# Refining a minibinder against a TetR-type protein

The target is an HTH tetR-type domain-containing protein from the Terrabacteria group.

Target sequence: MQTNKSTPRKDRTKMHFQQALIALTKEKGFHSVSVKDIVQYAKYNRSTFYIHYRDKFELAEDLLCTNFTLLEESFEKPYKLKREFNTDLLKQGSFHIISSIYNNREFYDLLNYVDTIPKLHTRFPQIILKMYQEKFEFKTINDLPVNMDYFKRYTAYGFFGLLAHWIHTGFQTPQEELIKEVIMLAQTHMASVKYIGKQ

Starting binder sequence: MTKEEAIALLQELLDDPDRRLTEEELAQMSEYFTRKAAEKDEDGGFQFNFIDGLLHQAKQNQGDPSLRRFLLIFVLNFVREQ

Structure prediction before any mutation:
């Protein structure tokens, strides 16, 4: 578990700068956003900004890391270390990742913008793939022999595609319905999932 | 085709929803992605092939401006970060 020992005031200040960056990026594009814009929107002075960040790029990186850490945690949360979980038992509570994306939808909506924060479109699919590659093991239905590297890539990019579509359409599909469809899809090709953690 | 030429074409397509990606332009972009994939290890190469697939979907779906735009945004931002 990564623990940020900063004071509640520092955490709140960073959150306000991150929220300002999201809003301003949507309003006028990331490359047109200045530190002056960010501090004015967040209602701080420039010196406070420079206590936390050297520039808007470091803020953008922190915004990405903050949200993708939450995504990883939500992905792992339903599972117990080294416990094999039969996919027949998947249910709404098995997919905290979908509620995590929705709860942070203002951030994920940045995927719909041309001039957006750097590395967002590159890292989003990568984080999903890495979770499948590094944190989980799977069994196929009836122990069908499948190259597990291809299985993980297929499954990760398939799930990414569903999430990306949901984001693209403005989160129109209710979370419960999306989770139901993901469960059914998982059950077509995997018999079990085992969380192996990476520390 | 160079990285800069690819970015310029993608931006042109995004700036004008009625601008159609031609078969020749698709072939040039696909050659670019194939060449870049060959320069990468297996993980990076797969990413370029995935992005090439998104570009093909964008061309196939030029009659759906919203989907076309979303796919092109993904392709453009991926290329910019390379």
């Amino acid at each position: 578990m990564q623990t940020n020992k900063s004071t509640p005031r520092k955490d709140r200040t960073k959150m306000h700068f991150q929220q300002a960056l999201i809003a301003l990026t949507k309003e006028k594009g990331f490359h047109s956003v200045s530190v002056k814009d960010i501090v004015q929107y967040a209602k701080y002075n420039r010196s406070t900004f420079y206590i936390h960040y050297r520039d808007k790029f470091e803020l953008a990186e922190d915004l990405l890391c903050t949200n993708f850490t939450l995504l990883e945690e939500s992905f792992e949360k339903p599972y117990k270390l080294k416990r094999e979980f039969n996919t027949d038992l998947l249910k709404q509570g098995s997919f905290h990742i979908i509620s995590s994306i929705y709860n942070n939808r203002e951030f994920y909506d940045l995927l719909n913008y041309v001039d957006t924060i750097p590395k967002l479109h590159t890292r989003f699919p990568q984080i999903i793939l890495k979770m499948y590659q590094e944190k989980f093991e799977f069994k196929t239905i009836n122990d069908l022999p499948v190259n597990m590297d291809y299985f993980k890539r297929y499954t990760a990019y398939g799930f990414f595609g569903l999430l990306a579509h949901w984001i693209h359409t403005g989160f129109q599909t209710p979370q419960e319905e999306l989770i139901k469809e993901v469960i059914m899809l998982a059950q077509t090709h995997m018999a079990s999932v085992k969380y192996i953690g990476k520390q | 085709m160079t990285k800069e030429e690819a970015i310029a074409l993608l931006q042109e397509l995004l700036d004008d929803p009625d601008r159609r990606l031609t078969e020749e332009e698709l072939a040039q972009m696909s050659e670019y992605f194939t060449r870049k994939a060959a320069e990468k290890d297996e993980d990076g190469g797969f990413q370029f092939n995935f992005i090439d697939g998104l570009l093909h979907q964008a061309k196939q779906n030029q009659g759906d401006p919203s989907l076309r735009r979303f796919l092109l945004i993904f392709v453009l931002n991926f290329v910019r970060e390379q």

All structures and binding effects here are predicted, not measured, and may be mistaken.

## 1. D43E/R69H/E81K

With D43E/R69H/E81K in place, predicted binding is far worse than for the starting design, which remains the current lead. Originally, binder Asp43 forms a salt bridge with target Arg153, Arg69 hydrogen-bonds to the target's Asn112 backbone, and Glu81 rests against target Pro118 and Lys119. The candidate cannot be placed reliably, but Lys81 might repel the target's lysine.

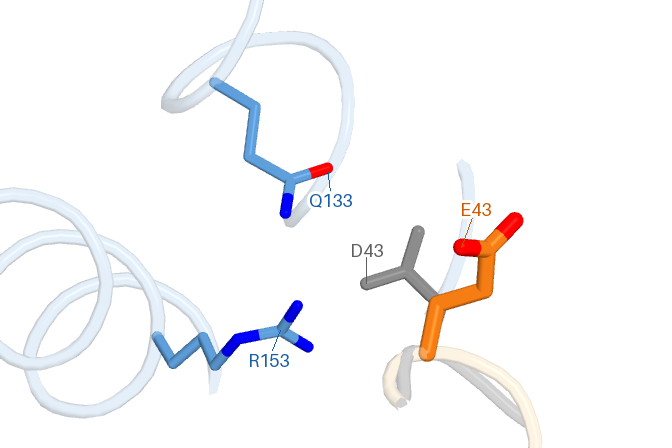
D43E overlaid on the earlier pose, with the old side chain gray, the new one orange, and target Gln133 and Arg153 blue. Each close-up shows one of several predicted models, with close polar atoms joined by dashes; the text follows the consensus of the predictions, so the two can differ.

## 2. L14M/F50A

L14M/F50A is predicted to reduce affinity compared with the current lead. Binder Phe50, on helix 3, lies against target Tyr157 and Phe160, whereas alanine reaches only Tyr157. Binder Met14 also just grazes target Val114, where leucine makes firmer contact. Losing the ring from an aromatic patch is a likely cost, though the changes are not tested separately.

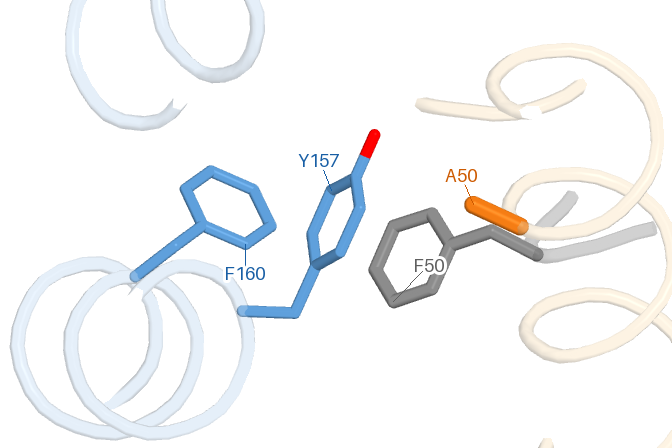
F50A beside target Tyr157 and Phe160.

## 3. F46Y/E81M

It would seem that F46Y/E81M leaves predicted affinity lower. It adds a hydroxyl to the binder ring lying against target Arg153 and Tyr157, and removes a negative charge near target Lys119. No dependable model of the complex emerges to show which matters.

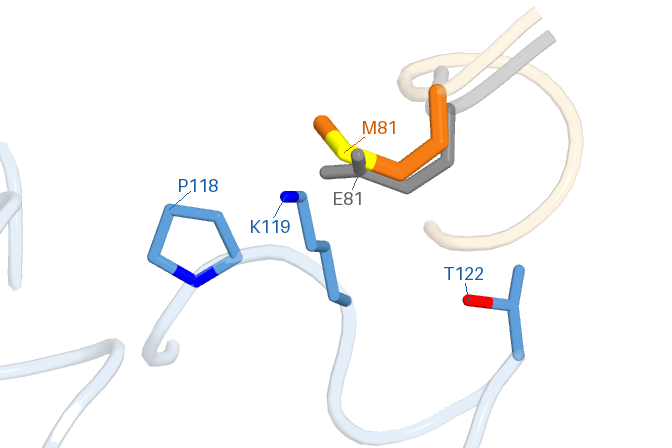
E81M with target Pro118, Lys119 and Thr122.

## 4. F50T/N77D/F78S

Predicted affinity for F50T/N77D/F78S is severely compromised. The binder loses its ring against target Tyr157 and Phe160, and another that brushes target Thr122. Binder Asn77 hydrogen-bonds to the target's Val114 backbone, and aspartate lacks its amide donor. Any of these could contribute, but the candidate's placement is uncertain.

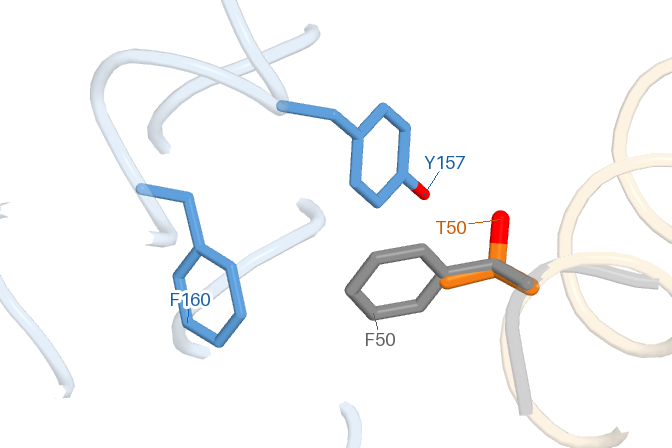
F50T overlaid on the earlier pose, beside target Tyr157 and Phe160.

## 5. Q11E/I73V/F78R

Modelled binding strength for Q11E/I73V/F78R seems far lower than for the current lead. Binder Ile73, on helix 4, nestles against target Tyr113, Val114 and His121, while binder Gln11 and Phe78 only skim the surface. Shortening the isoleucine and adding charges at the edges may spoil the fit, though there is no trustworthy pose to check.

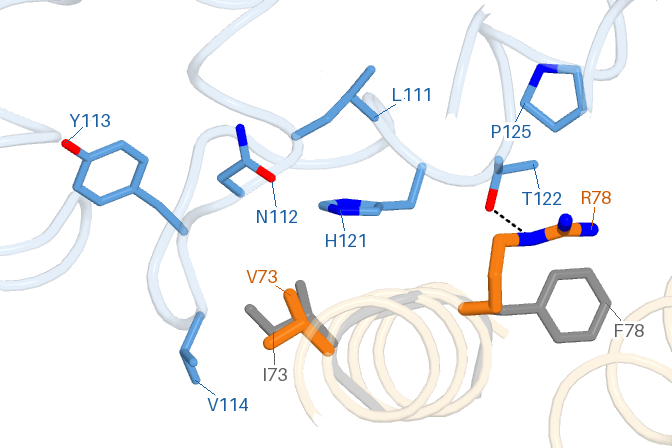
I73V/F78R with target Tyr113, Val114, His121 and Thr122.

## 6. F46E/L67W

Set against the current lead, F46E/L67W shows superior predicted binding and takes its place. Binder Glu46 gives up the ring's contact with target Tyr157 but forms a salt bridge with target Arg153, taking over from binder Asp43. Where binder Leu67 hardly reaches target His168, the broad tryptophan ring covers both His165 and His168.

Elsewhere, binder Phe50 reaches target Pro125 and binder Asn77 gains a hydrogen bond to target His121, although binder Arg80 loses its backbone bond. Both charge pairing and added coverage plausibly help.

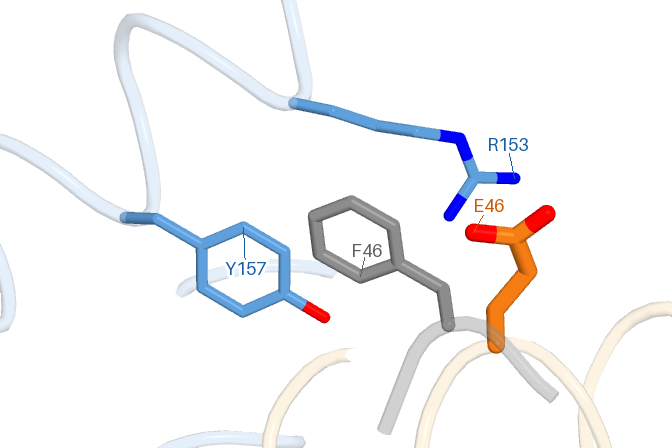
F46E beside target Arg153 and Tyr157.

## 7. Q11L/F74V/F78Y

With Q11L/F74V/F78Y in place, the binder is expected to engage the target far less well than the current lead. Binder Phe74 fills a largely hydrophobic pocket formed by target Leu111, His121, Pro125 and Phe160. Valine is probably too small for it, although an unresolved pose leaves room for effects from the changes near target Val114 and Thr122.

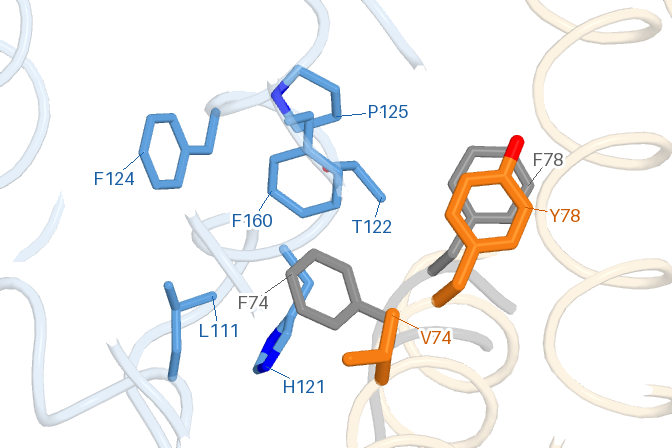
F74V/F78Y with target Leu111, His121, Thr122, Pro125 and Phe160.

## 8. Q47L/L54M

Q47L/L54M is predicted to enhance affinity greatly, and becomes the current lead. Binder Gln47 by now makes only glancing contact with target Thr122 and Gln126, but leucine settles against Pro125 and Gln126. Binder Leu54 has no consistent partner, whereas the longer, flexible methionine reaches target Phe160. Together they appear to widen the hydrophobic centre of the interface.

On helix 4, binder Asn77 and Glu81 gain hydrogen bonds to the target backbone, while Ile73 loses some contact.

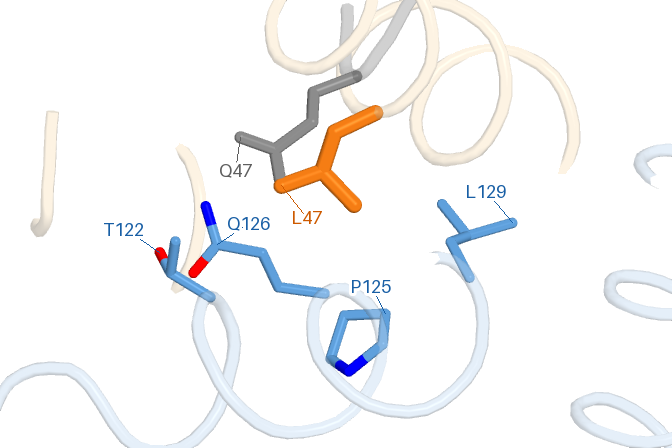
Q47L with target Thr122, Pro125, Gln126 and Leu129.

## 9. E46F/W67Y/E81D

E46F/W67Y/E81D appears to leave computed affinity much lower. Binder Phe46 cannot keep the salt bridge to target Arg153, Tyr67 no longer reaches target Ala164, and the shorter Asp81 holds less of the target backbone from Lys119 to Thr122. Binder Phe50 and Met54 also lose touch with target Pro125 and Phe160 respectively, so the damage may extend into the centre.

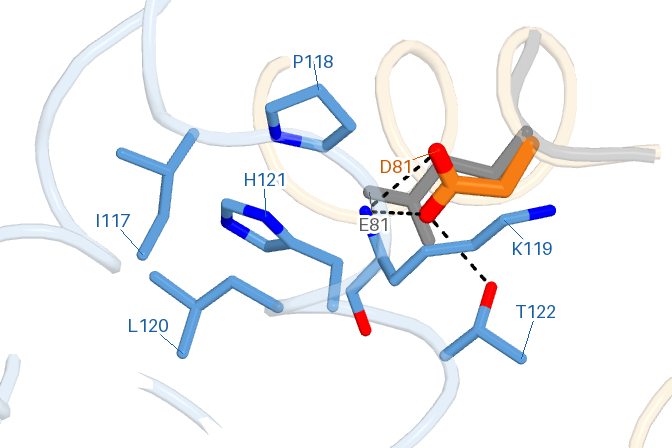
E81D beside the target stretch from Ile117 to Thr122.

## 10. E46Y/F70Y

For E46Y/F70Y, expected affinity is heavily compromised. Binder Tyr70 keeps the same neighbours as phenylalanine, target Leu111, Asn112, Ala164 and His168, so its contacts explain little. Binder Tyr46 gives up the salt bridge to target Arg153, and the same central contacts disappear as in candidate 9. Binder Asp43 picks up the bridge in both cases, apparently without making up the loss.

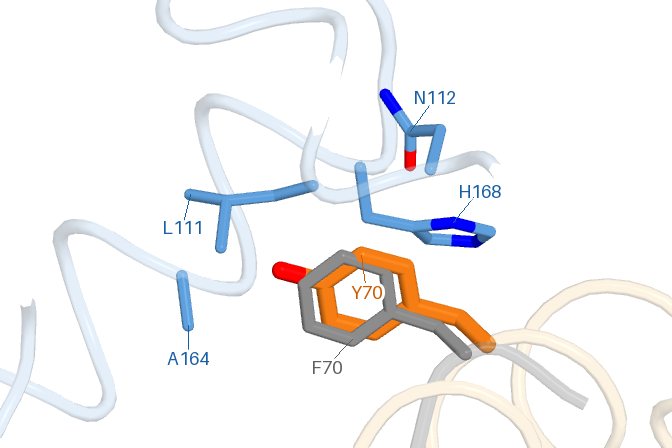
F70Y among target Leu111, Asn112, Ala164 and His168.

## 11. F70W/F74L

Predicted binding strength for F70W/F74L falls far below that of the current lead. These neighbouring binder rings both touch target Leu111. Tryptophan may crowd one site while leucine underfills the other, but this is conjecture without a reliable pose.

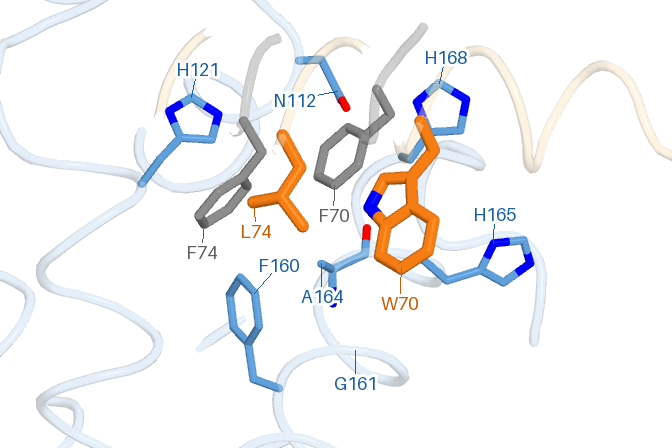
F70W/F74L with target Asn112, His121, Phe160, Ala164 and His168.

## 12. L14F/I73S/F74R

Compared with the current lead, L14F/I73S/F74R is far inferior in modelled binding. The changes at binder positions 14 and 73 alter side chains next to target Val114, and Arg74 brings a charge to the pocket lined by target Leu111 and Phe160. Burying that charge would probably be costly, though the new contacts cannot be established.

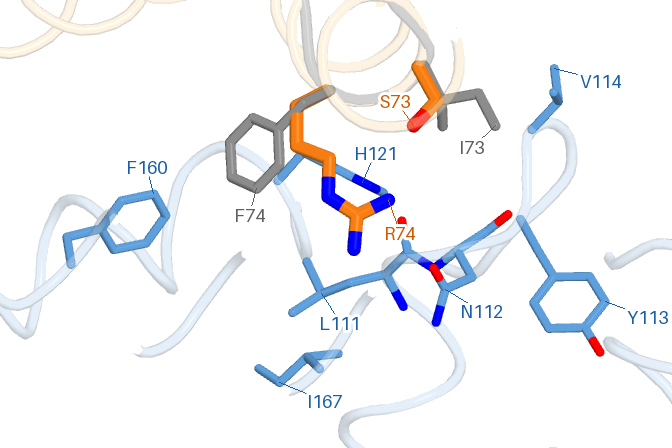
I73S/F74R overlaid on the earlier pose, with target Leu111, Val114, His121 and Phe160.

## 13. A6V/K40E/E81D

With A6V/K40E/E81D in place, the target is predicted to be engaged better, making this the current lead. Binder positions 6 and 40 make no lasting target contact before or after. Binder Asp81 keeps hydrogen bonds to the target's Lys119 backbone and Thr122, but drops glutamate's other backbone bonds, and binder Asn77 loses its bond to target His121.

The contacts do not explain the gain. E81D also appears in the much weaker prediction for candidate 9, so it cannot be credited alone.

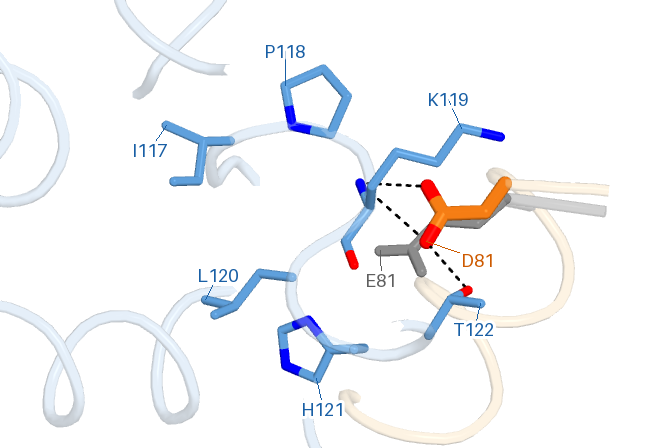
E81D with target Lys119, Leu120, His121 and Thr122.

## 14. L13V/L47E

Relative to the current lead, L13V/L47E is predicted to reduce affinity. Binder position 13 has no regular target partner either way. Binder Glu47 hydrogen-bonds to target Gln126 but loses leucine's contact with Pro125, and binder Phe50 parts from target Pro125 and Leu129. The new hydrogen bond seems a poor trade for that nonpolar contact.

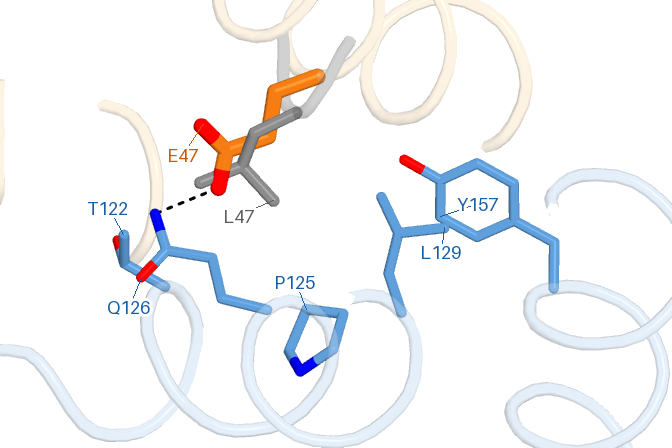
L47E beside target Pro125, Gln126 and Leu129.

## 15. F74Y/N77V

It would seem that F74Y/N77V leaves modelled affinity far lower. Binder Tyr74 stays in the pocket and even hydrogen-bonds to the target's His121 backbone. Binder Val77, however, cannot reproduce asparagine's bonds to the backbone of target Tyr113 and Val114, and binder Asp81 loses its bond to target Thr122. Lost polar anchoring, the cost of burying a hydroxyl, or both could be responsible.

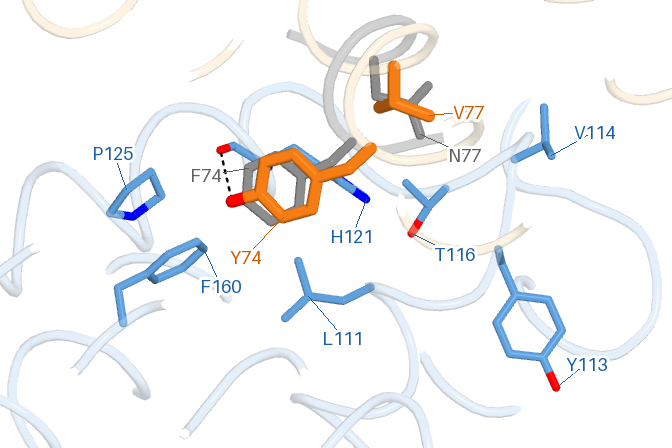
F74Y/N77V with target Leu111, Tyr113, Val114, His121 and Phe160.

## 16. F50R/F70Y

Computed affinity for F50R/F70Y is badly compromised, and the current lead stands. Binder Phe50 sits among target Pro125, Leu129, Tyr157 and Phe160, a greasy setting that probably suits arginine poorly. With the pose uncertain, binder Tyr70 may share the blame.

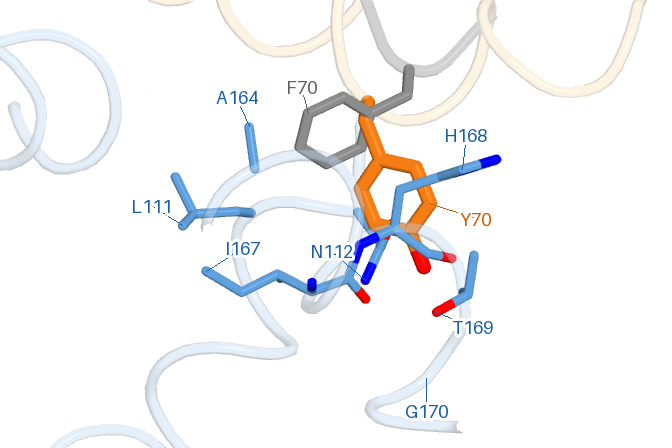
F70Y overlaid on the earlier pose, with target Leu111, Asn112, Ala164 and His168.

## The final design

The best design is candidate 13, which carries A6V/K40E/F46E/Q47L/L54M/L67W/E81D. It is predicted to bind far better than the start, through a confidently modelled interface.

Final sequence: MTKEEVIALLQELLDDPDRRLTEEELAQMSEYFTRKAAEEDEDGGELFNFIDGMLHQAKQNQGDPSWRRFLLIFVLNFVRDQ

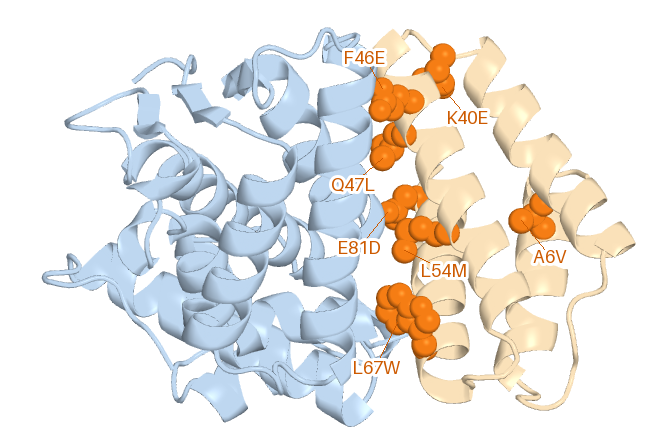
The final complex, with the target pale blue, the binder pale orange, and side chains that differ from the start as orange spheres.

## What this target wants

The predictions favor a hydrophobic centre built from binder helices 3 and 4. Binder Phe50 covers target Pro125, Leu129, Tyr157 and Phe160, Phe74 fills the pocket beside target Leu111 and His121, and Phe70 lies against target Asn112, Ala164 and His168. The better designs extend this patch with nonpolar Leu47 and Met54 and a large aromatic, Trp67, while keeping Ile73 against target Val114 and Phe78 against target Thr122.

Around that centre, they favor polar side chains with specific partners: an acid at binder position 46 for target Arg153, serine at 66 for target His168, an amide at 77 for the target's Tyr113 and Val114 backbone, and an acid at 81 for target Lys119 and Thr122.

The predictions argue against replacing binder Phe50, Phe70 or Phe74, even with a similar ring at 70 or 74. They also discourage putting charge at 47, 50 or 74, returning 46 to an aromatic, or giving up the amide at 77. Every candidate combines changes, so these preferences are inferences from groups of substitutions.